The target was an ABC transporter substrate-binding protein from Lactobacillales, possibly a single domain of it.

Target sequence: MLKSKKIANNIKAVKKPVLVSEPVFDYALIAAGYKIGNPEFEEAVEKETDPSPKIIKHMNKMIATKKIAFFVNNTQVNSATINSFIKKAKANKIPILKVRETIPNDTTYFDWMLTNYQNLAKISK

Starting nanobody, numbered sequentially along the chain: QVQLQESGGGLVQPGGSLRLSCAASGTDGFFLFTGWYRQAPGKERELVASIISAIGTNYAESVEGRFTISRDNVKNTLYLQMNSLKPEDTAMYYCRDLVTGSWGQGTQVTVSS

All structures and binding outcomes here were computed by a predictive model, and none was measured experimentally.

The first variant, S53F+A54L, was predicted to improve binding. Both CDR2 residues had only grazed target A121. Afterwards, L54 still grazed it and F53 had no stable target contact, so the local contacts did not explain the gain. The pose shifted, and the larger side chains may have acted by reseating the loop. This variant became the parent sequence.

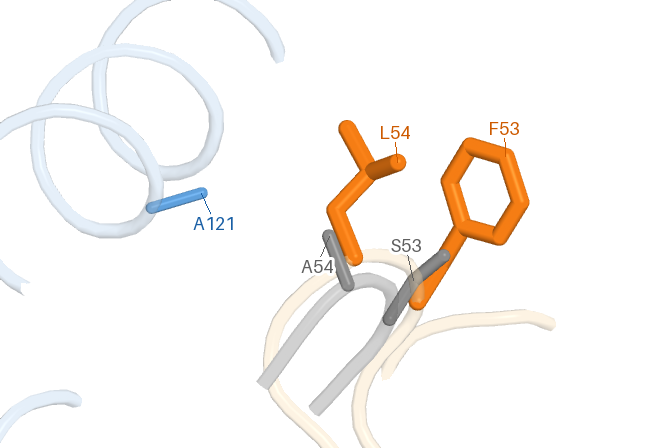
S53F+A54L near target A121, with the old binder laid onto the new pose, old side chains in gray, new ones in orange and target residues in blue. Throughout, dashed lines are the polar contacts of just the one model drawn; the text goes by what most predictions agree on, which may be fewer bonds.

With L32F+G101N, predicted affinity fell sharply. Neither L32 in CDR1 nor G101 in CDR3 had held a steady contact with the target, and the variant could not be placed reliably. A bulkier ring or the loss of a flexible glycine might have disturbed the loops, but the two effects could not be separated. The parent was kept.

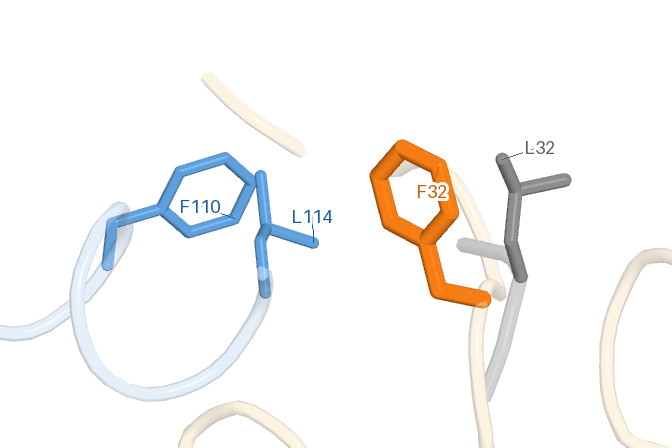
L32F with target F110 and L114, the variant laid onto the earlier design's pose.

F30L+F33A was predicted to bind far worse. In CDR1, F33 had packed against target L114 and Y117, while F30 had no persistent target contact. The model found no convincing pose for the variant. Removing both rings could have cost interface packing, internal support for the loop, or both, and the pair was dropped.

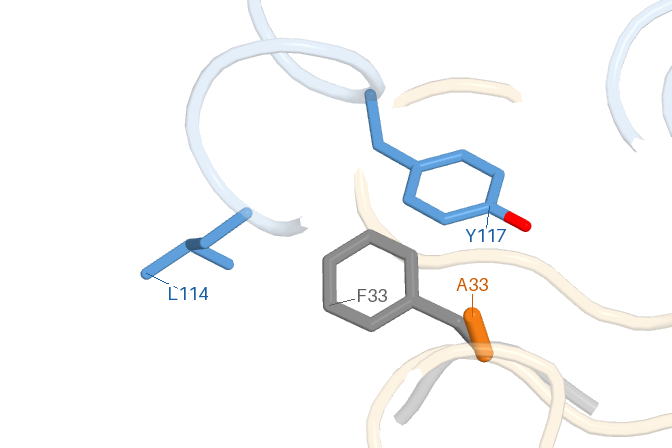
F33A with target L114 and Y117.

The CDR3 variant L98F+T100S underperformed in silico. The backbone of L98 had hydrogen-bonded to target Y117, whereas F98 packed against target A31 and Y117 without that bond. S100, like the threonine before it, only brushed target Y109. Binder V99 also lost its backbone bond to Y109, and binder I52 its packing on Y117. New contacts from binder Y59 and E64 to target K12, and from I55 to target S124, apparently did not compensate. The larger ring may have displaced the CDR3 backbone from the tyrosines. The parent was unchanged.

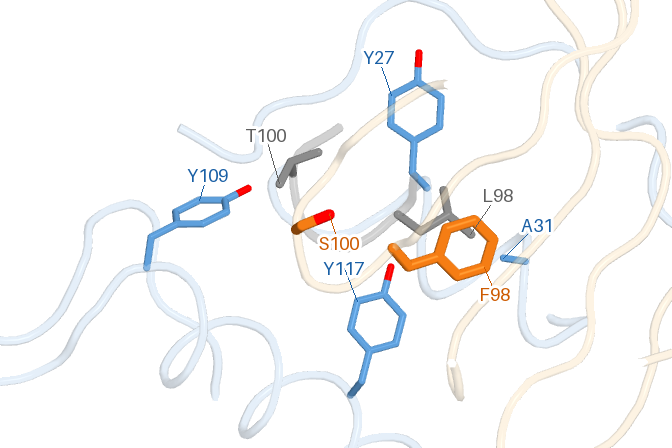
L98F+T100S with target Y27, A31, Y109 and Y117.

For F33A alone, the predicted effect was positive. Alanine kept the contact with target Y117 and gave up target L114, while neighbouring binder L32 now packed against both. Binder V99 lost its packing on target F110. The smaller side chain probably made room for L32 to settle against the helix. This also suggested that the earlier loss with F30L+F33A came from F30L or from the combination. F33A was carried into the parent sequence.

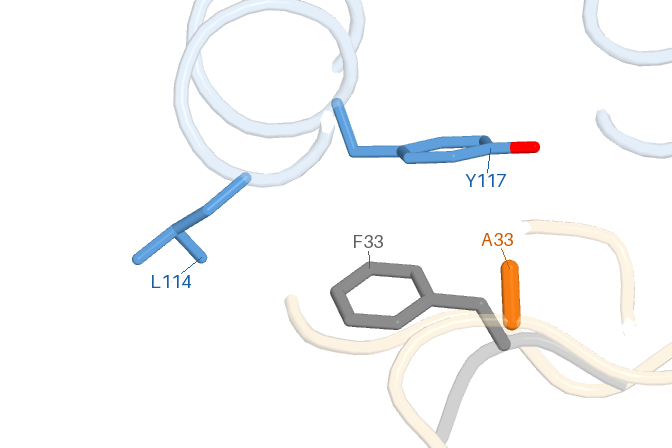
F33A beside target L114 and Y117.

F53M+V99L was predicted to impair binding severely. F53 had lightly touched target L114, and M53 made no lasting contact. V99 had packed on target M113 and bonded through its backbone to target Y109. L99 reached more widely, to target F110, M113 and Y117, but lacked the bond, and binder L32 lost its packing on L114 and Y117. The longer leucine may have crowded L32 out, although F53M could also have contributed. Added contacts with target N10, I11 and K12 did not rescue the variant, and it was discarded.

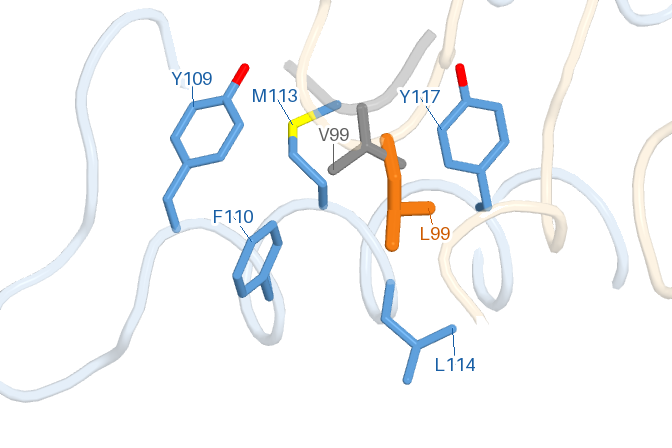
V99L with target Y109, F110, M113, L114 and Y117.

N58K+L98Y lowered predicted affinity by a wide margin. N58 in CDR2 had rested on target A32, but K58 found no stable partner. Y98 packed on target L114 and lacked the backbone bond to target Y117. The nanobody adopted a different pose, suggesting that the long charged lysine, the bulky tyrosine or both fitted the original site poorly. Neither was retained.

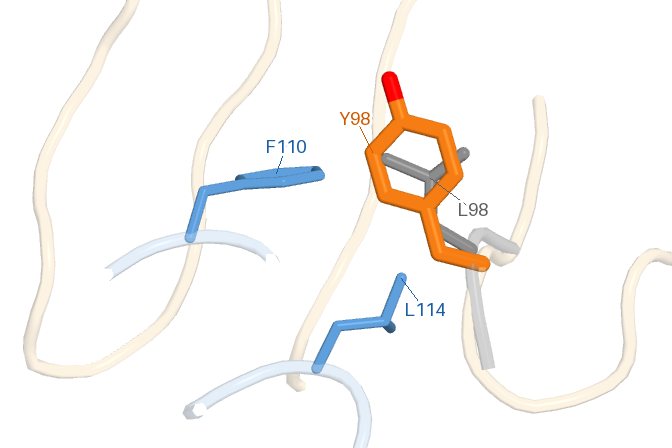
L98Y with target F110 and L114, the old binder laid onto the new pose.

I55L left predicted binding essentially unchanged. This CDR2 residue still packed on target L120 and A121 but no longer reached target A32, while binder R45 and W103 picked up contacts with target I7. The hydrophobic patch seemed to accept either isomer. With no clear gain, the parent kept I55.

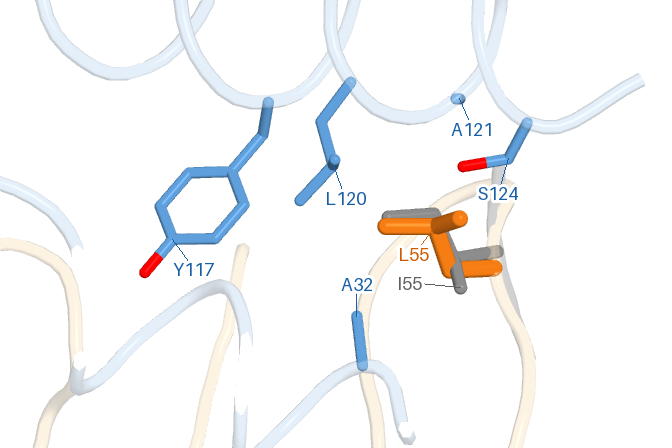
I55L with target A32, Y117, L120, A121 and S124.

I55V+T100S underperformed heavily in silico. The pose changed, moving binder residue 55 from target A32, L120 and A121 to target Y109, F110 and M113. S100 lost the light touch that threonine had made on Y109. Valine may have been too short to hold the original patch, but T100S had appeared in an earlier unfavorable pair as well, so the cause remained uncertain. The parent stayed in place.

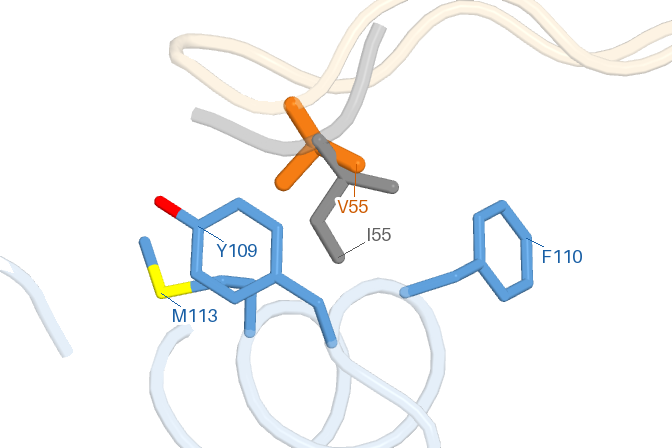
I55V with target Y109, F110 and M113, the old binder laid onto the new pose.

L54F+L98N was predicted to bind worse. L54 had only skimmed target Q118 and A121, whereas F54 packed against target L114, Y117 and Q118. N98 lost the backbone bond to Y117 and made only glancing contacts with it and with target A31 and M113. Binder Y37, R96 and W103 gained packing on target Y27, while L47 lost target A31 and I55 lost target A32. A polar amide in these largely hydrophobic surroundings may have outweighed any benefit of the ring. The pair was not adopted.

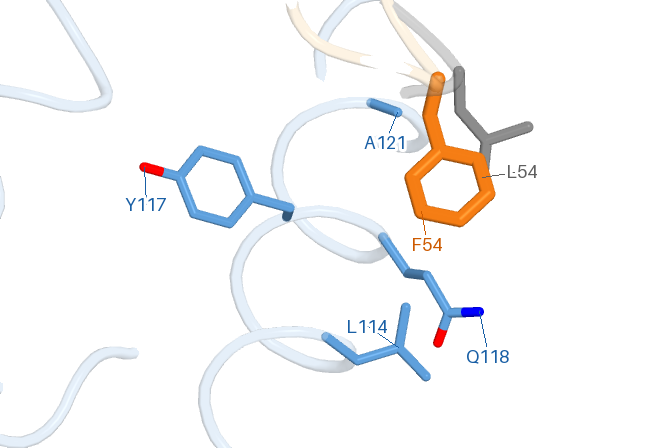
L54F with target L114, Y117, Q118 and A121.

The predicted effect of D28I+L98V was strongly negative. D28 in CDR1 had made no regular target contact, L98 had supplied the backbone bond to target Y117, and the variant had no dependable pose. A β-branched valine may have altered the CDR3 backbone, or replacing a charged residue with a hydrophobic one may have unsettled CDR1. Both substitutions were set aside.

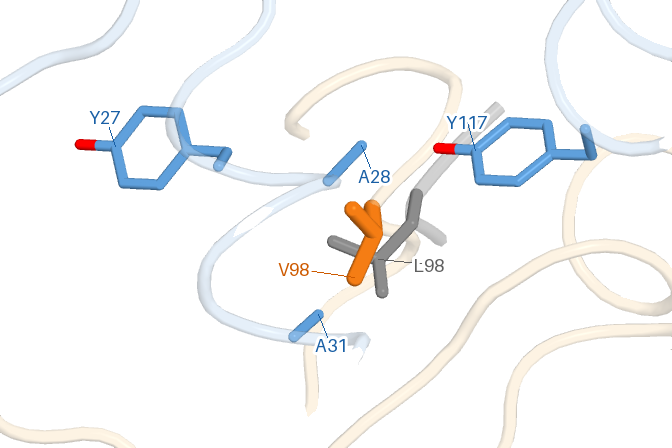
L98V with target Y27, A28, A31 and Y117.

Predicted affinity dropped steeply with I52L+V99E. In CDR2, L52 kept the isoleucine's contacts with target A31, A32 and Y117 and added target A28. E99 still packed on target M113 and hydrogen-bonded to target Y109 and Y117, but the backbone bonds of binder residues 98 and 99 were gone. Binder L47 also lost target A31, while L54 gained packing on target Q118. Partly burying a carboxylate is costly, and the new bonds may not have repaid that cost, though I52L was not tested separately. The parent was retained.

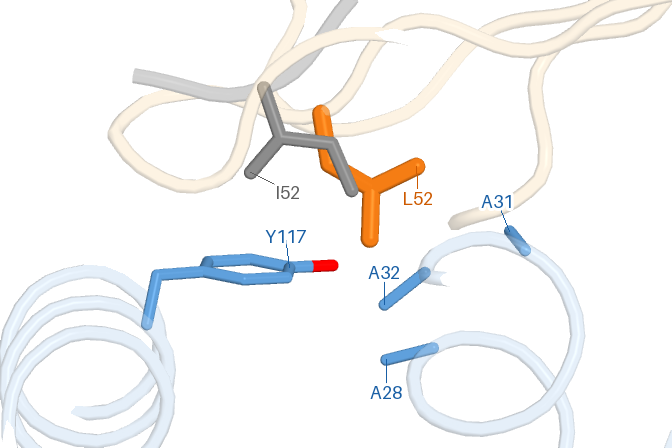
I52L with target A28, A31, A32 and Y117.

L32F on its own was predicted to impair binding greatly. In this parent, L32 packed on target F110, L114 and Y117, and phenylalanine kept only the latter two. Binder V99 moved onto F110, losing its packing on target M113 and its backbone bond to target Y109. The ring therefore seemed too large for a space shared with CDR3, in line with the earlier L32F+G101N result. Leucine stayed.

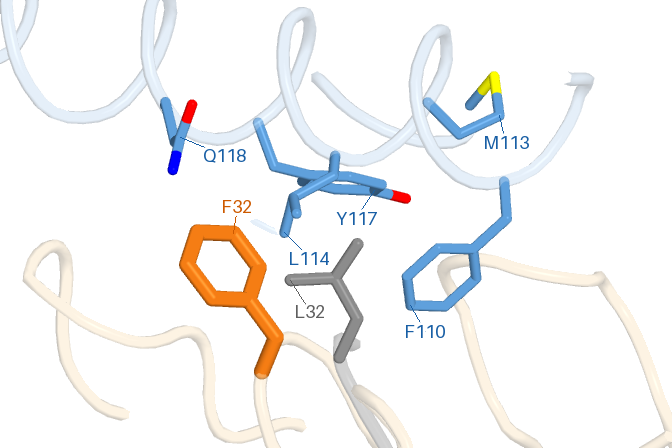
L32F with target F110, M113, L114, Y117 and Q118.

The CDR3 pair R96W+L98P was predicted to bind much worse. R96 had only grazed target Y27, and W96 packed on both Y27 and target L2. P98, however, lost the backbone bond to target Y117 and merely brushed its surroundings. Binder L32 came off Y117, and V99 came off target M113. Proline restricts the backbone and lacks an amide hydrogen, so it may have distorted this stretch, although the tryptophan could not be cleared. The variant was dropped.

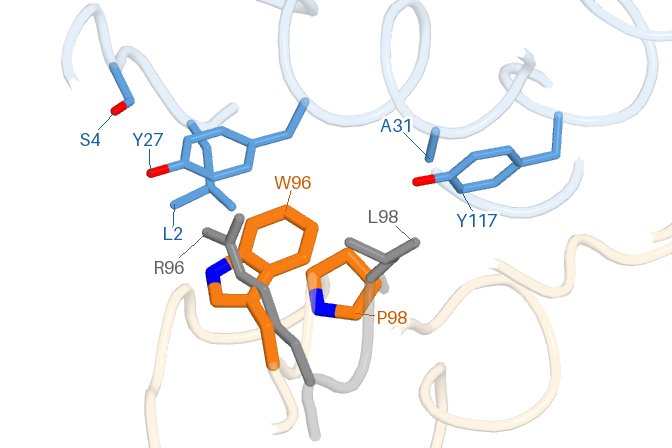
R96W+L98P with target L2, S4, Y27, A31 and Y117.

S50K+L54M produced a large fall in predicted affinity. S50 in CDR2 had packed on target A31 and hydrogen-bonded to its backbone, while L54 had only light contacts with target Q118 and A121. No reliable pose emerged. A long lysine in a closely fitting serine site was the likelier cause, though this was not isolated. The parent was again kept.

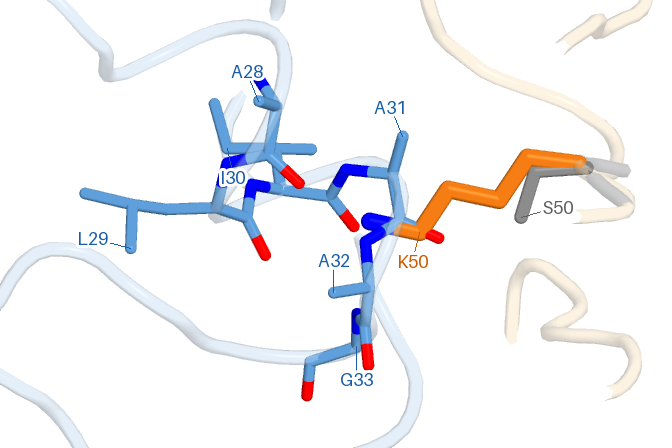
S50K with target A28 through G33, the variant laid onto the earlier design's pose.

L54F+G101P outperformed the parent in silico. F54 again replaced the leucine's light contacts with packing on target L114, Y117 and Q118. P101 packed on target Y27, where glycine had made no steady contact, and binder T100 gained a backbone bond to target Y109. Binder I55 lost its contact with target A32. The ring probably covered more of the helix while proline steadied CDR3, but their shares of the gain were unknown. Because F54 had made the same contacts alongside L98N, that earlier loss more plausibly came from the asparagine. Both substitutions were carried forward.

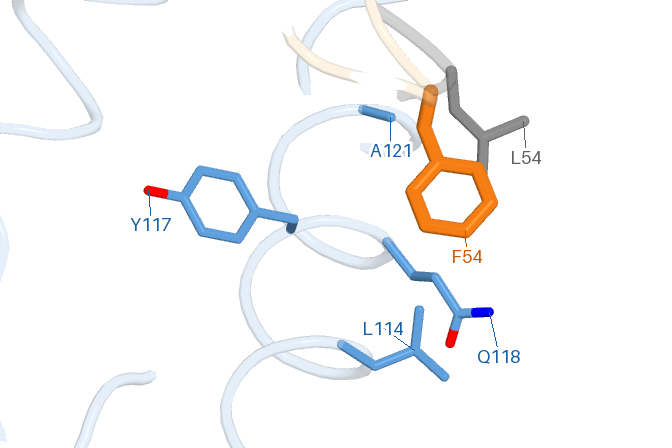
L54F beside target L114, Y117, Q118 and A121.

This variant was the best overall. It differed from the start by F33A+S53F+A54F+G101P and was predicted to bind far better, with a confidently modelled interface.

Final sequence: QVQLQESGGGLVQPGGSLRLSCAASGTDGFFLATGWYRQAPGKERELVASIIFFIGTNYAESVEGRFTISRDNVKNTLYLQMNSLKPEDTAMYYCRDLVTPSWGQGTQVTVSS

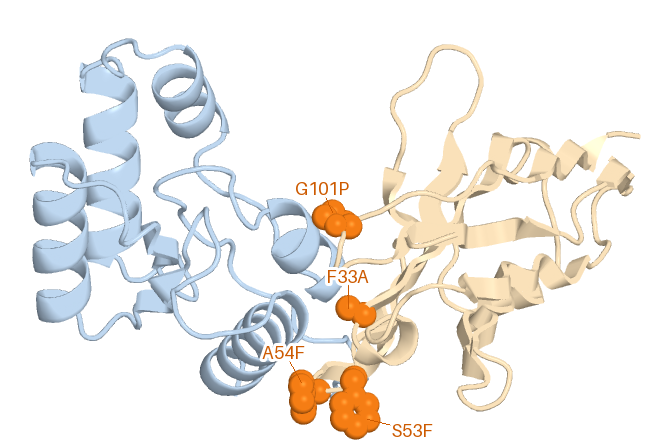
The whole final complex, with the target in pale blue, the binder in pale orange and side chains that differ from the start as orange spheres.

The predictions favored a binder that covered two largely hydrophobic helical stretches of the target, Y27 to A32 and Y109 to A121, centred on Y117. In CDR1, this meant leucine at 32 beside a small alanine at 33. In CDR2, it meant a small hydrogen-bonding S50 against target A31, aliphatic I52, an aromatic ring at 54 over target L114, Y117 and Q118, and isoleucine or leucine at 55 against target L120 and A121. Binder L47 and N58 rested on target I30 and A32, and E64 formed a peripheral salt bridge with target K12. In CDR3, the favored design used L98, V99 and T100 for backbone bonds to target Y117 and Y109, with P101 against target Y27.

The clearest things to avoid were phenylalanine at binder position 32 or 33. Every variant replacing L98 or V99 was also predicted to bind worse, as were those with lysine at 50 or 58 or leucine at 30, although all of these carried a second substitution. Extra side-chain contacts did not help in the model when they came at the expense of the CDR3 backbone bonds.